# Mutating a minibinder against a techylectin-5A-like protein

An asparagine sits in a surface loop of this target, just after a cysteine and a histidine, with a side-chain amide that can both donate and accept hydrogen bonds. Serines, tyrosines and methionines lie in the loops and helices around it. The target is a techylectin-5A-like protein from the bivalve group Neoheterodontei, and the sequence used may represent one domain of it.

Target: MDTGNGGWTIIQRRTSYSDFHKTWTEYKNGFGAVDGNYWLGNDNIATLTGLGNYTIRFDLYDQSNVHTYAVYSTFSITDESQKYRLTVSGYSGDAGDDFSSHSGMMFTTEDEDNDIAENTNCAKYYNGGWWFSNCHNANLNGEYGSTESGHGIMWYSVTGLTQSLSVTEMKIKRT

Starting binder: DLLEHNKRFARVLRRVLGEEFAGGDPAAREEAHYRIQRMFARYPDDVLEDAAKIEAAIRRLLQ

Folding the sequences together gives this model.
Amino acid sequence: MDTGNGGWTIIQRRTSYSDFHKTWTEYKNGFGAVDGNYWLGNDNIATLTGLGNYTIRFDLYDQSNVHTYAVYSTFSITDESQKYRLTVSGYSGDAGDDFSSHSGMMFTTEDEDNDIAENTNCAKYYNGGWWFSNCHNANLNGEYGSTESGHGIMWYSVTGLTQSLSVTEMKIKRT
Amino acid sequence: DLLEHNKRFARVLRRVLGEEFAGGDPAAREEAHYRIQRMFARYPDDVLEDAAKIEAAIRRLLQ
Repeated sequence: MDTGNGGWTIIQRRTSYSDFHKTWTEYKNGFGAVDGNYWLGNDNIATLTGLGNYTIRFDLYDQSNVHTYAVYSTFSITDESQKYRLTVSGYSGDAGDDFSSHSGMMFTTEDEDNDIAENTNCAKYYNGGWWFSNCHNANLNGEYGSTESGHGIMWYSVTGLTQSLSVTEMKIKRT
Repeated sequence: DLLEHNKRFARVLRRVLGEEFAGGDPAAREEAHYRIQRMFARYPDDVLEDAAKIEAAIRRLLQ
């Protein structure tokens, strides 16, 4: 897991248009290219974060190439039997805290609805797999380049509802 | 349980926004929803276990 990147393991990257509207099984196993648009796989993330305490870092670039970041000193997800339920806390950074409100949520995909939104599968409506609530304040697996309210690669404090991030990276490191 | 706390917060938020934005601008209500939902994680368990305390907190944010 230690690849020489300062001990960071990349779990997600967005750099260009790519289809992240994937199924439960695809998010479970991972998809994309390790040097491009990428999702590590929920089983792999759960295995790693079950071994000890992990820090997660988000690096975010808006469409003007302005960089912001968020760091959470505690990050883990459960295994599949508990739907990869997220635990996250300990925010620092300059992106604004739009991920803590997702803590405690299970993972949702278009074909497996575990969110808390009544009458809506958030993943079907907003694209991507994510720890949706009702529905989200952040969704880095959203539709690349979308200007529809809430549909893009969204971090509310950076993008608002109608902009989409141009580059994202999610990475974890054992604390 | 954060799942149950978030469910309670979301339910109270939907009700309060329905009252405060009745007949109002749907875009303004949507923006308020996103702005306030992100604050869920800032509240301690004793607030999140009590719908009346959640409502008071949400109404304070709307002022």

The binder was a helical miniprotein of 63 residues. Each mutant was made from the template, meaning the best design up to that point, and was compared with it. All structures and effects described here come from a structural model and are plausible predictions that no experiment has verified.

## L3N/E30N/F40Q

The L3N/E30N/F40Q mutant was predicted to bind more weakly than the starting design. Binder Leu3 in helix 1 and Phe40 in helix 2 exchanged hydrophobic side chains for amides, while Glu30, also in helix 2, lost its charge. Neither sequence could be placed reliably on the target, so the comparison was uncertain and no contact could explain it. The starting design remained the template.

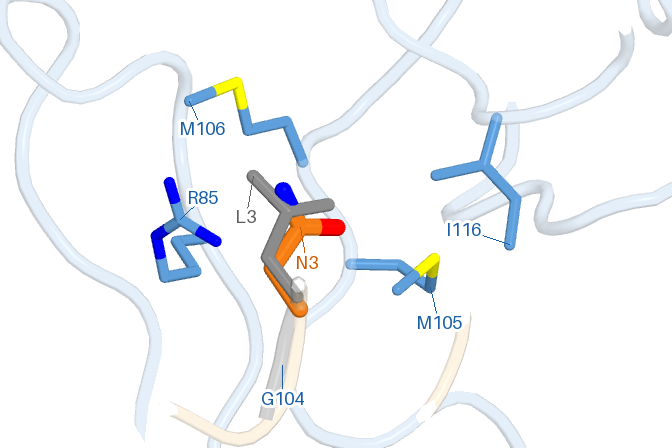
The L3N site near target Gly104, Met105, Met106 and Ile116, with the old side chain in gray, the new one in orange and target residues in blue. Dashes in these pictures mark polar contacts in a single prediction; the discussion ignores those that don't recur across predictions.

## N6H

With N6H alone, predicted binding became much tighter. The binder now took up a well-defined position, in which His6 of helix 1 hydrogen-bonded to the backbone of target Ser103 and lay against Met105 and Ile116.

Asparagine and histidine can both form hydrogen bonds, but histidine adds a flat ring that can cover nonpolar surface. That combination probably suited a spot where an exposed backbone group adjoins hydrophobic side chains. This mutant became the template.

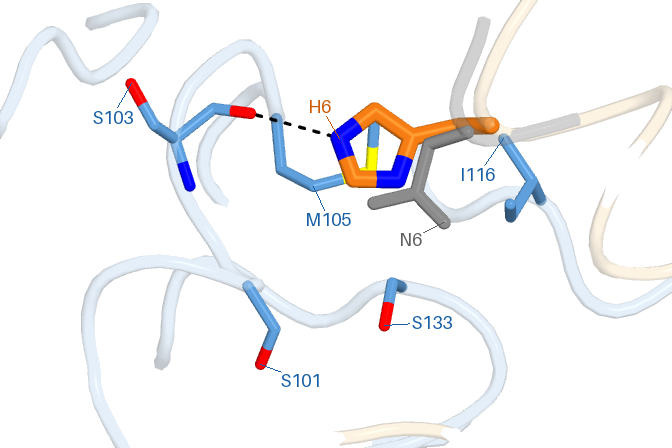
N6H beside target Ser103, Met105 and Ile116.

## H6R/Q37N

Combining H6R with Q37N gave a binder predicted to bind more weakly. Arg6 still rested on target Met105 and Ile116, but its backbone partner changed from Ser103 to Ser101, and it also hydrogen-bonded to Ser133 and Asn134. In helix 2, Gln37 had bonded to the backbone of target His136, whereas the shorter Asn37 bonded to Asn137. Elsewhere, binder Leu2 gained packing against target Ser103, and binder His33 against Asn134.

New contacts therefore did not guarantee a better prediction. A flexible arginine may have been costlier to hold in place than a compact ring, although this pair could not separate the two mutations. Neither was kept.

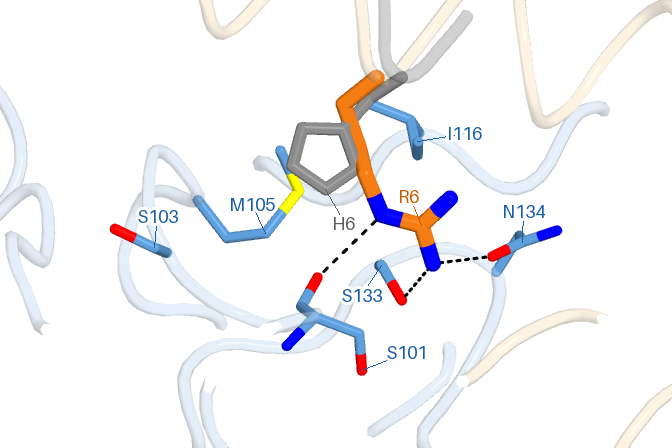
H6R among target Ser101, Ser103, Met105, Ile116, Ser133 and Asn134.

## L2R/R14E

Much weaker binding was predicted for L2R/R14E, which no longer settled into a reliable position. Both residues belonged to helix 1. In the template, Leu2 had packed against target Gly104, and Arg14 had formed a salt bridge with target Glu118.

Glycine leaves the neighbouring backbone exposed, so a nonpolar side chain can lie close against it, and a charged arginine may have fitted there poorly. Glu14 could also have been repelled by Glu118. Either change might have been responsible, and the template stood.

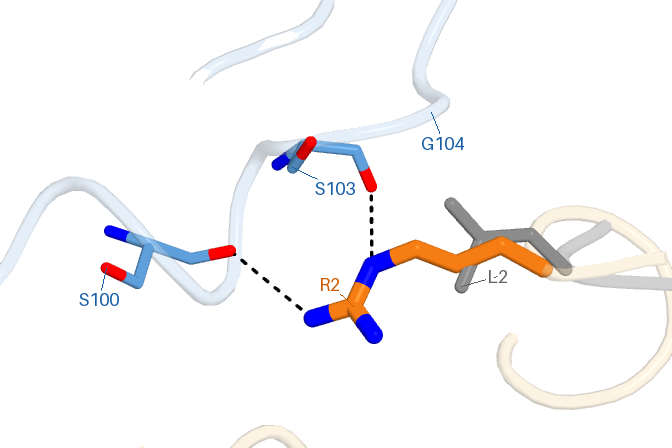
L2R near target Ser100, Ser103 and Gly104.

## R38K

R38K left predicted binding essentially unchanged. From helix 2, Arg38 had made a salt bridge with target Asp98, hydrogen-bonded to Ser157 and the backbone of Asp97, and packed against Asn137 and Tyr156. Its own backbone had bonded to Asn137.

Lysine preserved all of these except the contacts with Asp97 and Tyr156. Those interactions of the larger arginine apparently added little. With no advantage shown, the template kept Arg38.

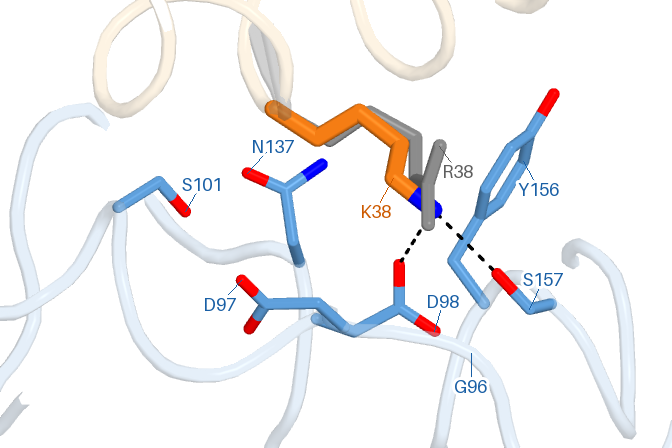
R38K with target Asp97, Asp98, Asn137, Tyr156 and Ser157.

## H6N/E30D

The H6N/E30D mutant was predicted to bind far more weakly, and the model could not position it with confidence. H6N removed the ring that had rested on target Met105 and Ile116. E30D shortened a side chain that had hydrogen-bonded to target Ser149 and packed against Leu161.

Aspartate has the charge of glutamate but less reach. However, the starting design had already lacked a defined position with Asn6, so that reversal could have been enough to cause the loss. Both mutations were discarded.

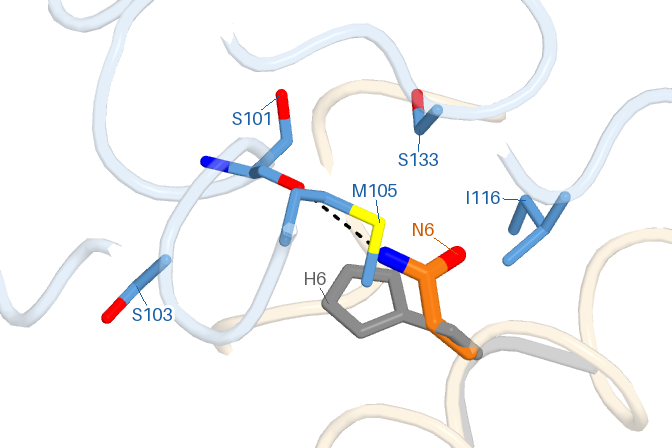
H6N beside target Ser103, Met105 and Ile116.

## L2I/Q37N

Pairing L2I with Q37N produced a binder predicted to bind more tightly. Ile2 packed against target Gly104 as leucine had, with a side chain of equal size that branches closer to the backbone. Asn37 again exchanged the bond to the backbone of target His136 for one to Asn137.

The shorter amide may have met its partner with less loss of freedom, or isoleucine may have fitted more snugly, but neither was tested alone. The result did suggest that H6R had been the liability in H6R/Q37N. Both mutations entered the template.

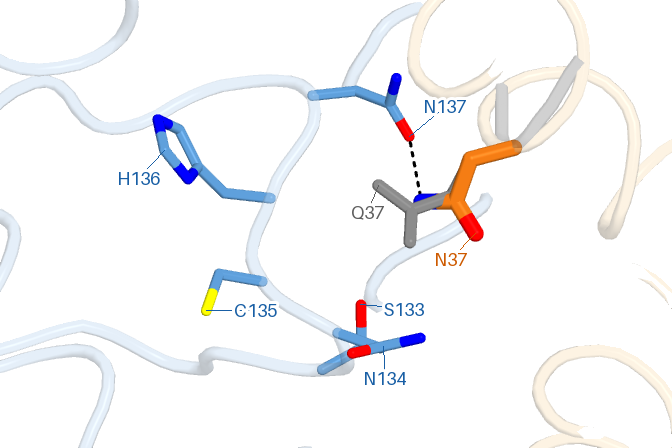
Q37N beside the target loop running from Ser133 to Asn137.

## N37P

Predicted binding weakened sharply with N37P, and the binder lost its defined placement. Proline could not supply the side-chain hydrogen bond that Asn37 had made to target Asn137. It also lacks a backbone NH and tends to kink a helix, so it may have disturbed neighbouring contacts along helix 2. Asn37 was retained.

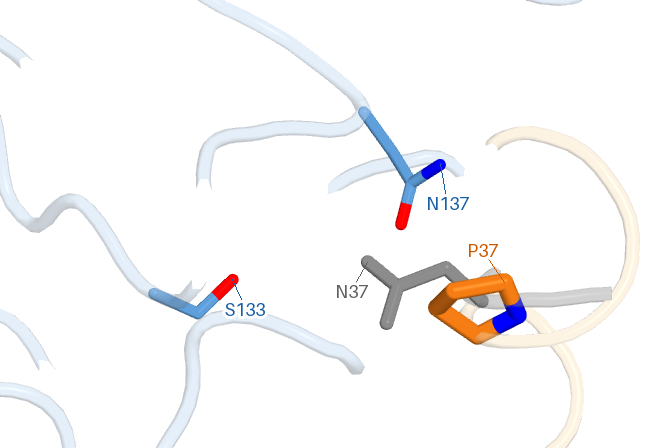
N37P near target Ser133 and Asn137.

## R14Q

The R14Q mutant was predicted to bind about as tightly as the template. The salt bridge from binder Arg14 to target Glu118 disappeared, and the neutral glutamine only grazed target Asn134.

This single mutation indicated that the salt bridge was dispensable. Exposed charge pairs often contribute little, because water solvates the separate partners well. The template was left as it was.

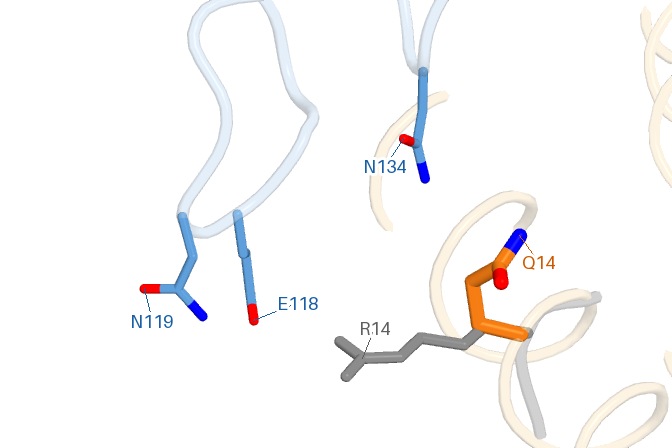
R14Q near target Glu118, Asn119 and Asn134.

## K7V/R14Y

For K7V/R14Y, the model predicted much weaker binding and found no dependable arrangement of the complex. Binder Lys7, in helix 1, had packed against target Ile116. The long hydrocarbon portion of lysine can make such a contact, whereas valine is shorter and less favorable in a helix.

Tyr14 gave up the salt bridge to target Glu118, but R14Q had done that without penalty. Suspicion thus fell on the valine or on the bulk of the tyrosine. Neither was carried forward.

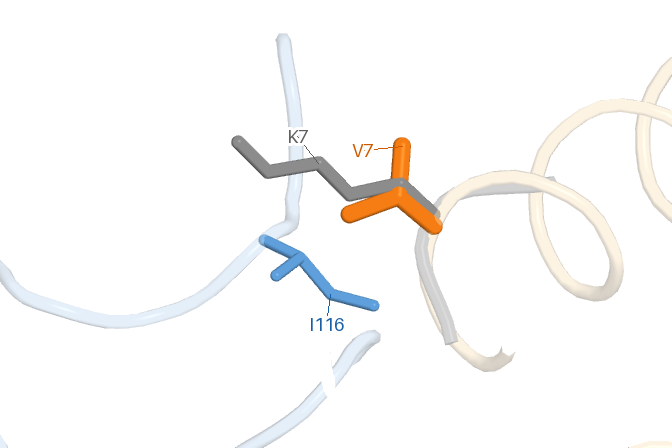
K7V near target Ile116, with the mutant laid onto the pose of the earlier design.

## H33V/R38N

H33V/R38N was also predicted to bind far more weakly. His33, in helix 2, had hydrogen-bonded to the backbone of target Asn134, while Val33 made no lasting contact. Asn38 still packed against target Asn137 and formed hydrogen bonds to Asp98 and Ser101, but it lost the salt bridge, the backbone bond to Asn137 and the contacts with Asp97, Tyr156 and Ser157.

Binder Arg14 also parted from target Glu118, and binder Phe40 from target Ser101. These more distant losses suggested that the whole binder had shifted, though which mutation caused this was unclear. The template did not change.

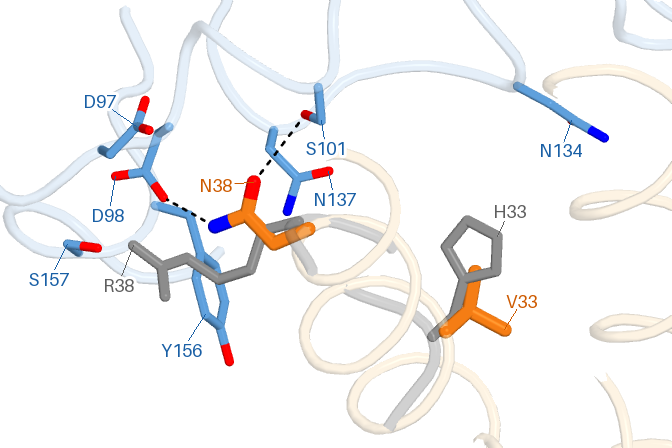
H33V and R38N with target Asp98, Ser101, Asn134, Asn137 and Tyr156.

## H6M

Introducing H6M greatly weakened predicted binding and left the binder without a trustworthy position. Methionine is hydrophobic enough to suit target Met105 and Ile116, but it cannot reproduce the hydrogen bond from histidine to the backbone of Ser103.

Asparagine had offered polarity without a ring, and methionine now offered a flexible nonpolar chain. The site seemed to favor hydrogen bonding and packing from one compact group, and His6 stayed.

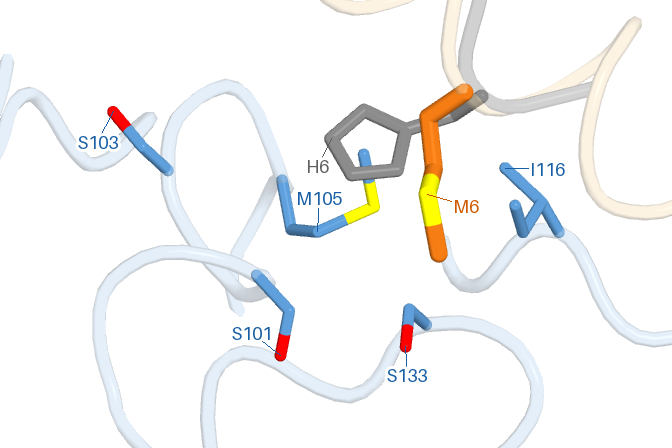
H6M beside target Ser103, Met105 and Ile116.

## R14K/R38G

The R14K/R38G mutant was predicted to bind more tightly. Lys14 had no persistent partner on the target, so the salt bridge to Glu118 was gone. Gly38 shed every side-chain interaction of the arginine and kept only the backbone hydrogen bond to target Asn137. Meanwhile, binder Ala41 gained packing against target Ser101.

Glycine usually destabilizes a helix, but removing a large side chain may have let helix 2 sit closer to the target. The backbone bond had survived in R38K and vanished in H33V/R38N, consistent with it mattering more than the charge. The gain could not be assigned to either mutation alone, and both joined the template.

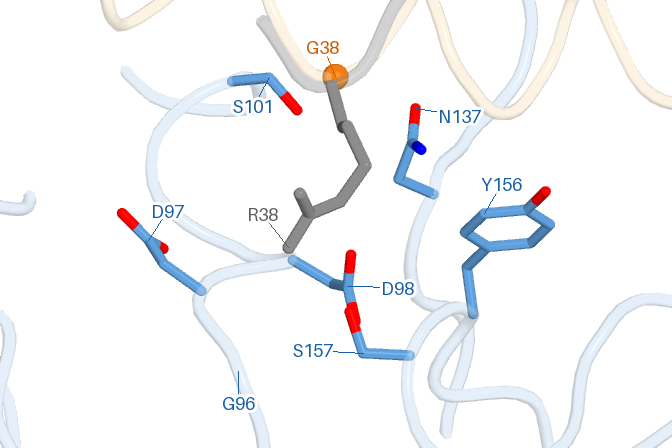
R38G with target Asp97, Asp98, Ser101, Asn137, Tyr156 and Ser157.

## H6Q/E30L

A large drop in predicted binding followed H6Q/E30L, with no convincing placement on the target. Glutamine could in principle have bonded to the backbone of target Ser103, but it lacked the ring that binder His6 had laid against Met105 and Ile116. Leucine at position 30 might have packed against target Leu161, but could not hydrogen-bond to Ser149 as Glu30 had.

Each replacement thus offered only part of the original chemistry. Their separate costs remained unknown, and both were rejected.

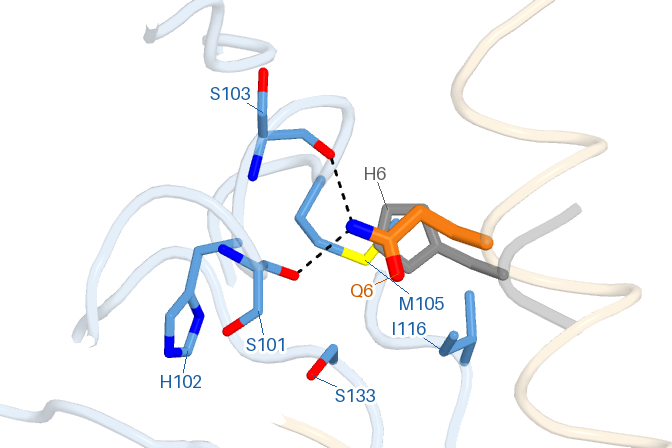
H6Q among target His102, Ser103, Met105 and Ile116.

## A41M

With A41M, the binder was predicted to bind much more weakly and could no longer be positioned reliably. The methyl group of Ala41, in helix 2, had packed against Ser100 and Ser101 in a target helix. Such close contact between small residues leaves little spare room, and methionine probably forced the surfaces apart. The template kept its alanine.

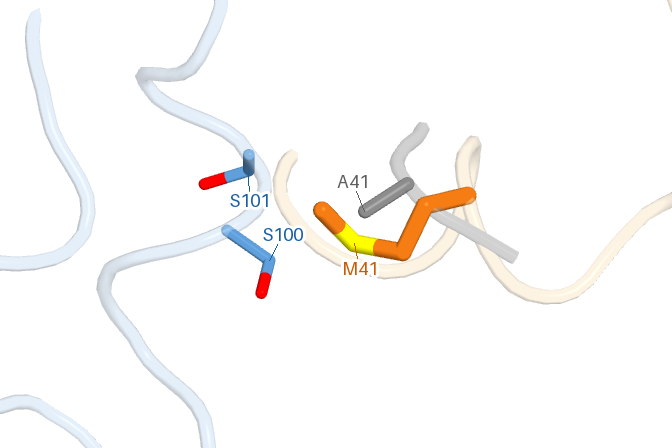
A41M facing target Ser100 and Ser101.

## E31Y/R35A/F40S

The triple mutant E31Y/R35A/F40S had far weaker predicted binding and no well-defined complex. All three positions lay in helix 2. Glu31 had both hydrogen-bonded to and packed against target Tyr156, Arg35 had only brushed that ring, and Phe40 had rested on target Ser101.

Tyrosine at position 31 may have crowded Tyr156, while serine at position 40 removed a broad hydrophobic surface. With three simultaneous changes the cause was unresolved, and none was adopted.

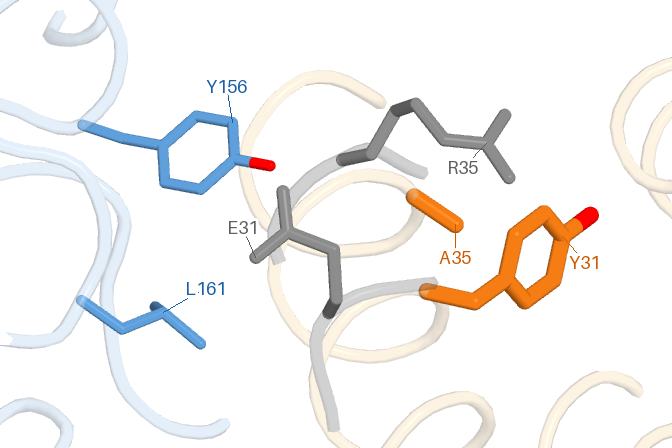
E31Y and R35A near target Tyr156 and Leu161, with the mutant laid onto the pose of the earlier design.

## R29E/M39E/Y43F

Tighter binding was predicted for R29E/M39E/Y43F. Positions 29 and 39 lay in helix 2 and position 43 in a binder loop, and none made steady contact with the target before or after mutation.

The contacts therefore did not explain the gain. The glutamates made the binder more negative and the phenylalanine removed a hydroxyl group, which might have altered long-range electrostatics or the binder's own packing. All three mutations passed into the template.

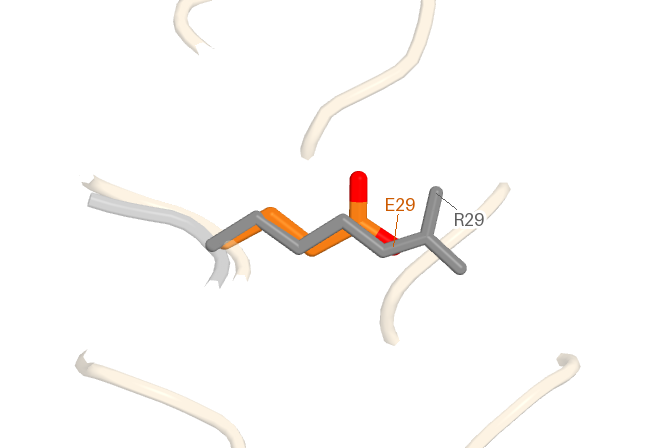
R29E, with no target residue close enough to be drawn.

## H6V/K7W/N37Y

H6V/K7W/N37Y was predicted to bind far more weakly, and its position on the target became uncertain. Valine could not replace the bond from binder His6 to the backbone of target Ser103, and offered less surface to Met105. Tryptophan put a bulky ring system where Lys7 had met target Ile116, and tyrosine replaced the small amide that had bonded to target Asn137.

Lost hydrogen bonds and crowding were both plausible causes. The template was retained.

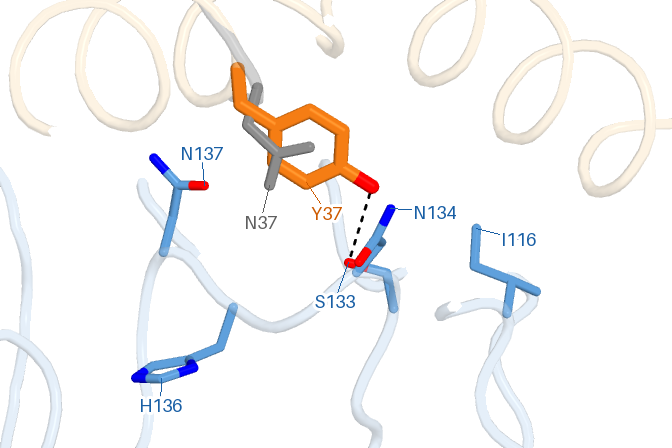
N37Y near target Ser133, Asn134, His136 and Asn137.

## The resulting design

The best design overall was the R29E/M39E/Y43F mutant, which differed from the start by L2I/N6H/R14K/R29E/Q37N/R38G/M39E/Y43F. It was predicted to bind much more tightly than the starting design, with a confidently modelled interface.

Final binder: DILEHHKRFARVLKRVLGEEFAGGDPAAEEEAHYRINGEFARFPDDVLEDAAKIEAAIRRLLQ

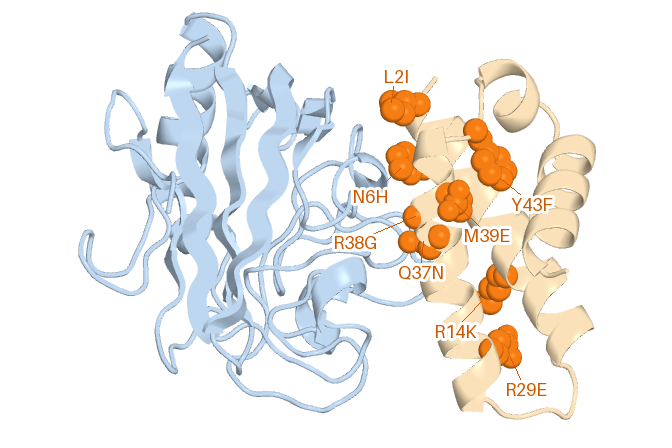
The whole final complex, with the target in pale blue, the binder in pale orange and side chains that differ from the start as orange spheres.

## What the target wanted from a binder

On helix 1, the predictions most clearly favored histidine at position 6, where it bonded to the backbone of target Ser103 and packed against Met105. Every mutant that replaced it fared worse. Beside it, they favored a branched hydrophobic residue at position 2 against target Gly104, and the long chain of Lys7 against Ile116.

On helix 2, the favored designs gathered hydrogen bonds around target Asn137, using the short amide of binder Asn37 and the backbones of Gly38 and Tyr34. Tyr34 also bonded to target Tyr126 and packed against His136, Met154, Tyr156 and Leu161, although it was never mutated to test its importance. Binder Glu30 reached target Ser149 and Leu161, and His33 bonded to the backbone of Asn134, so both positions appeared to suit side chains able to hydrogen-bond. Binder Phe40 and Ala41 met target Ser101, with the small alanine also fitting against Ser100.

The predictions argued against proline at position 37, a large side chain at position 41, and a purely hydrophobic residue at position 6. The salt bridges from positions 14 and 38 were not needed. Overall, the model favored close packing and well-placed hydrogen bonds over long charged side chains that simply reached more of the target.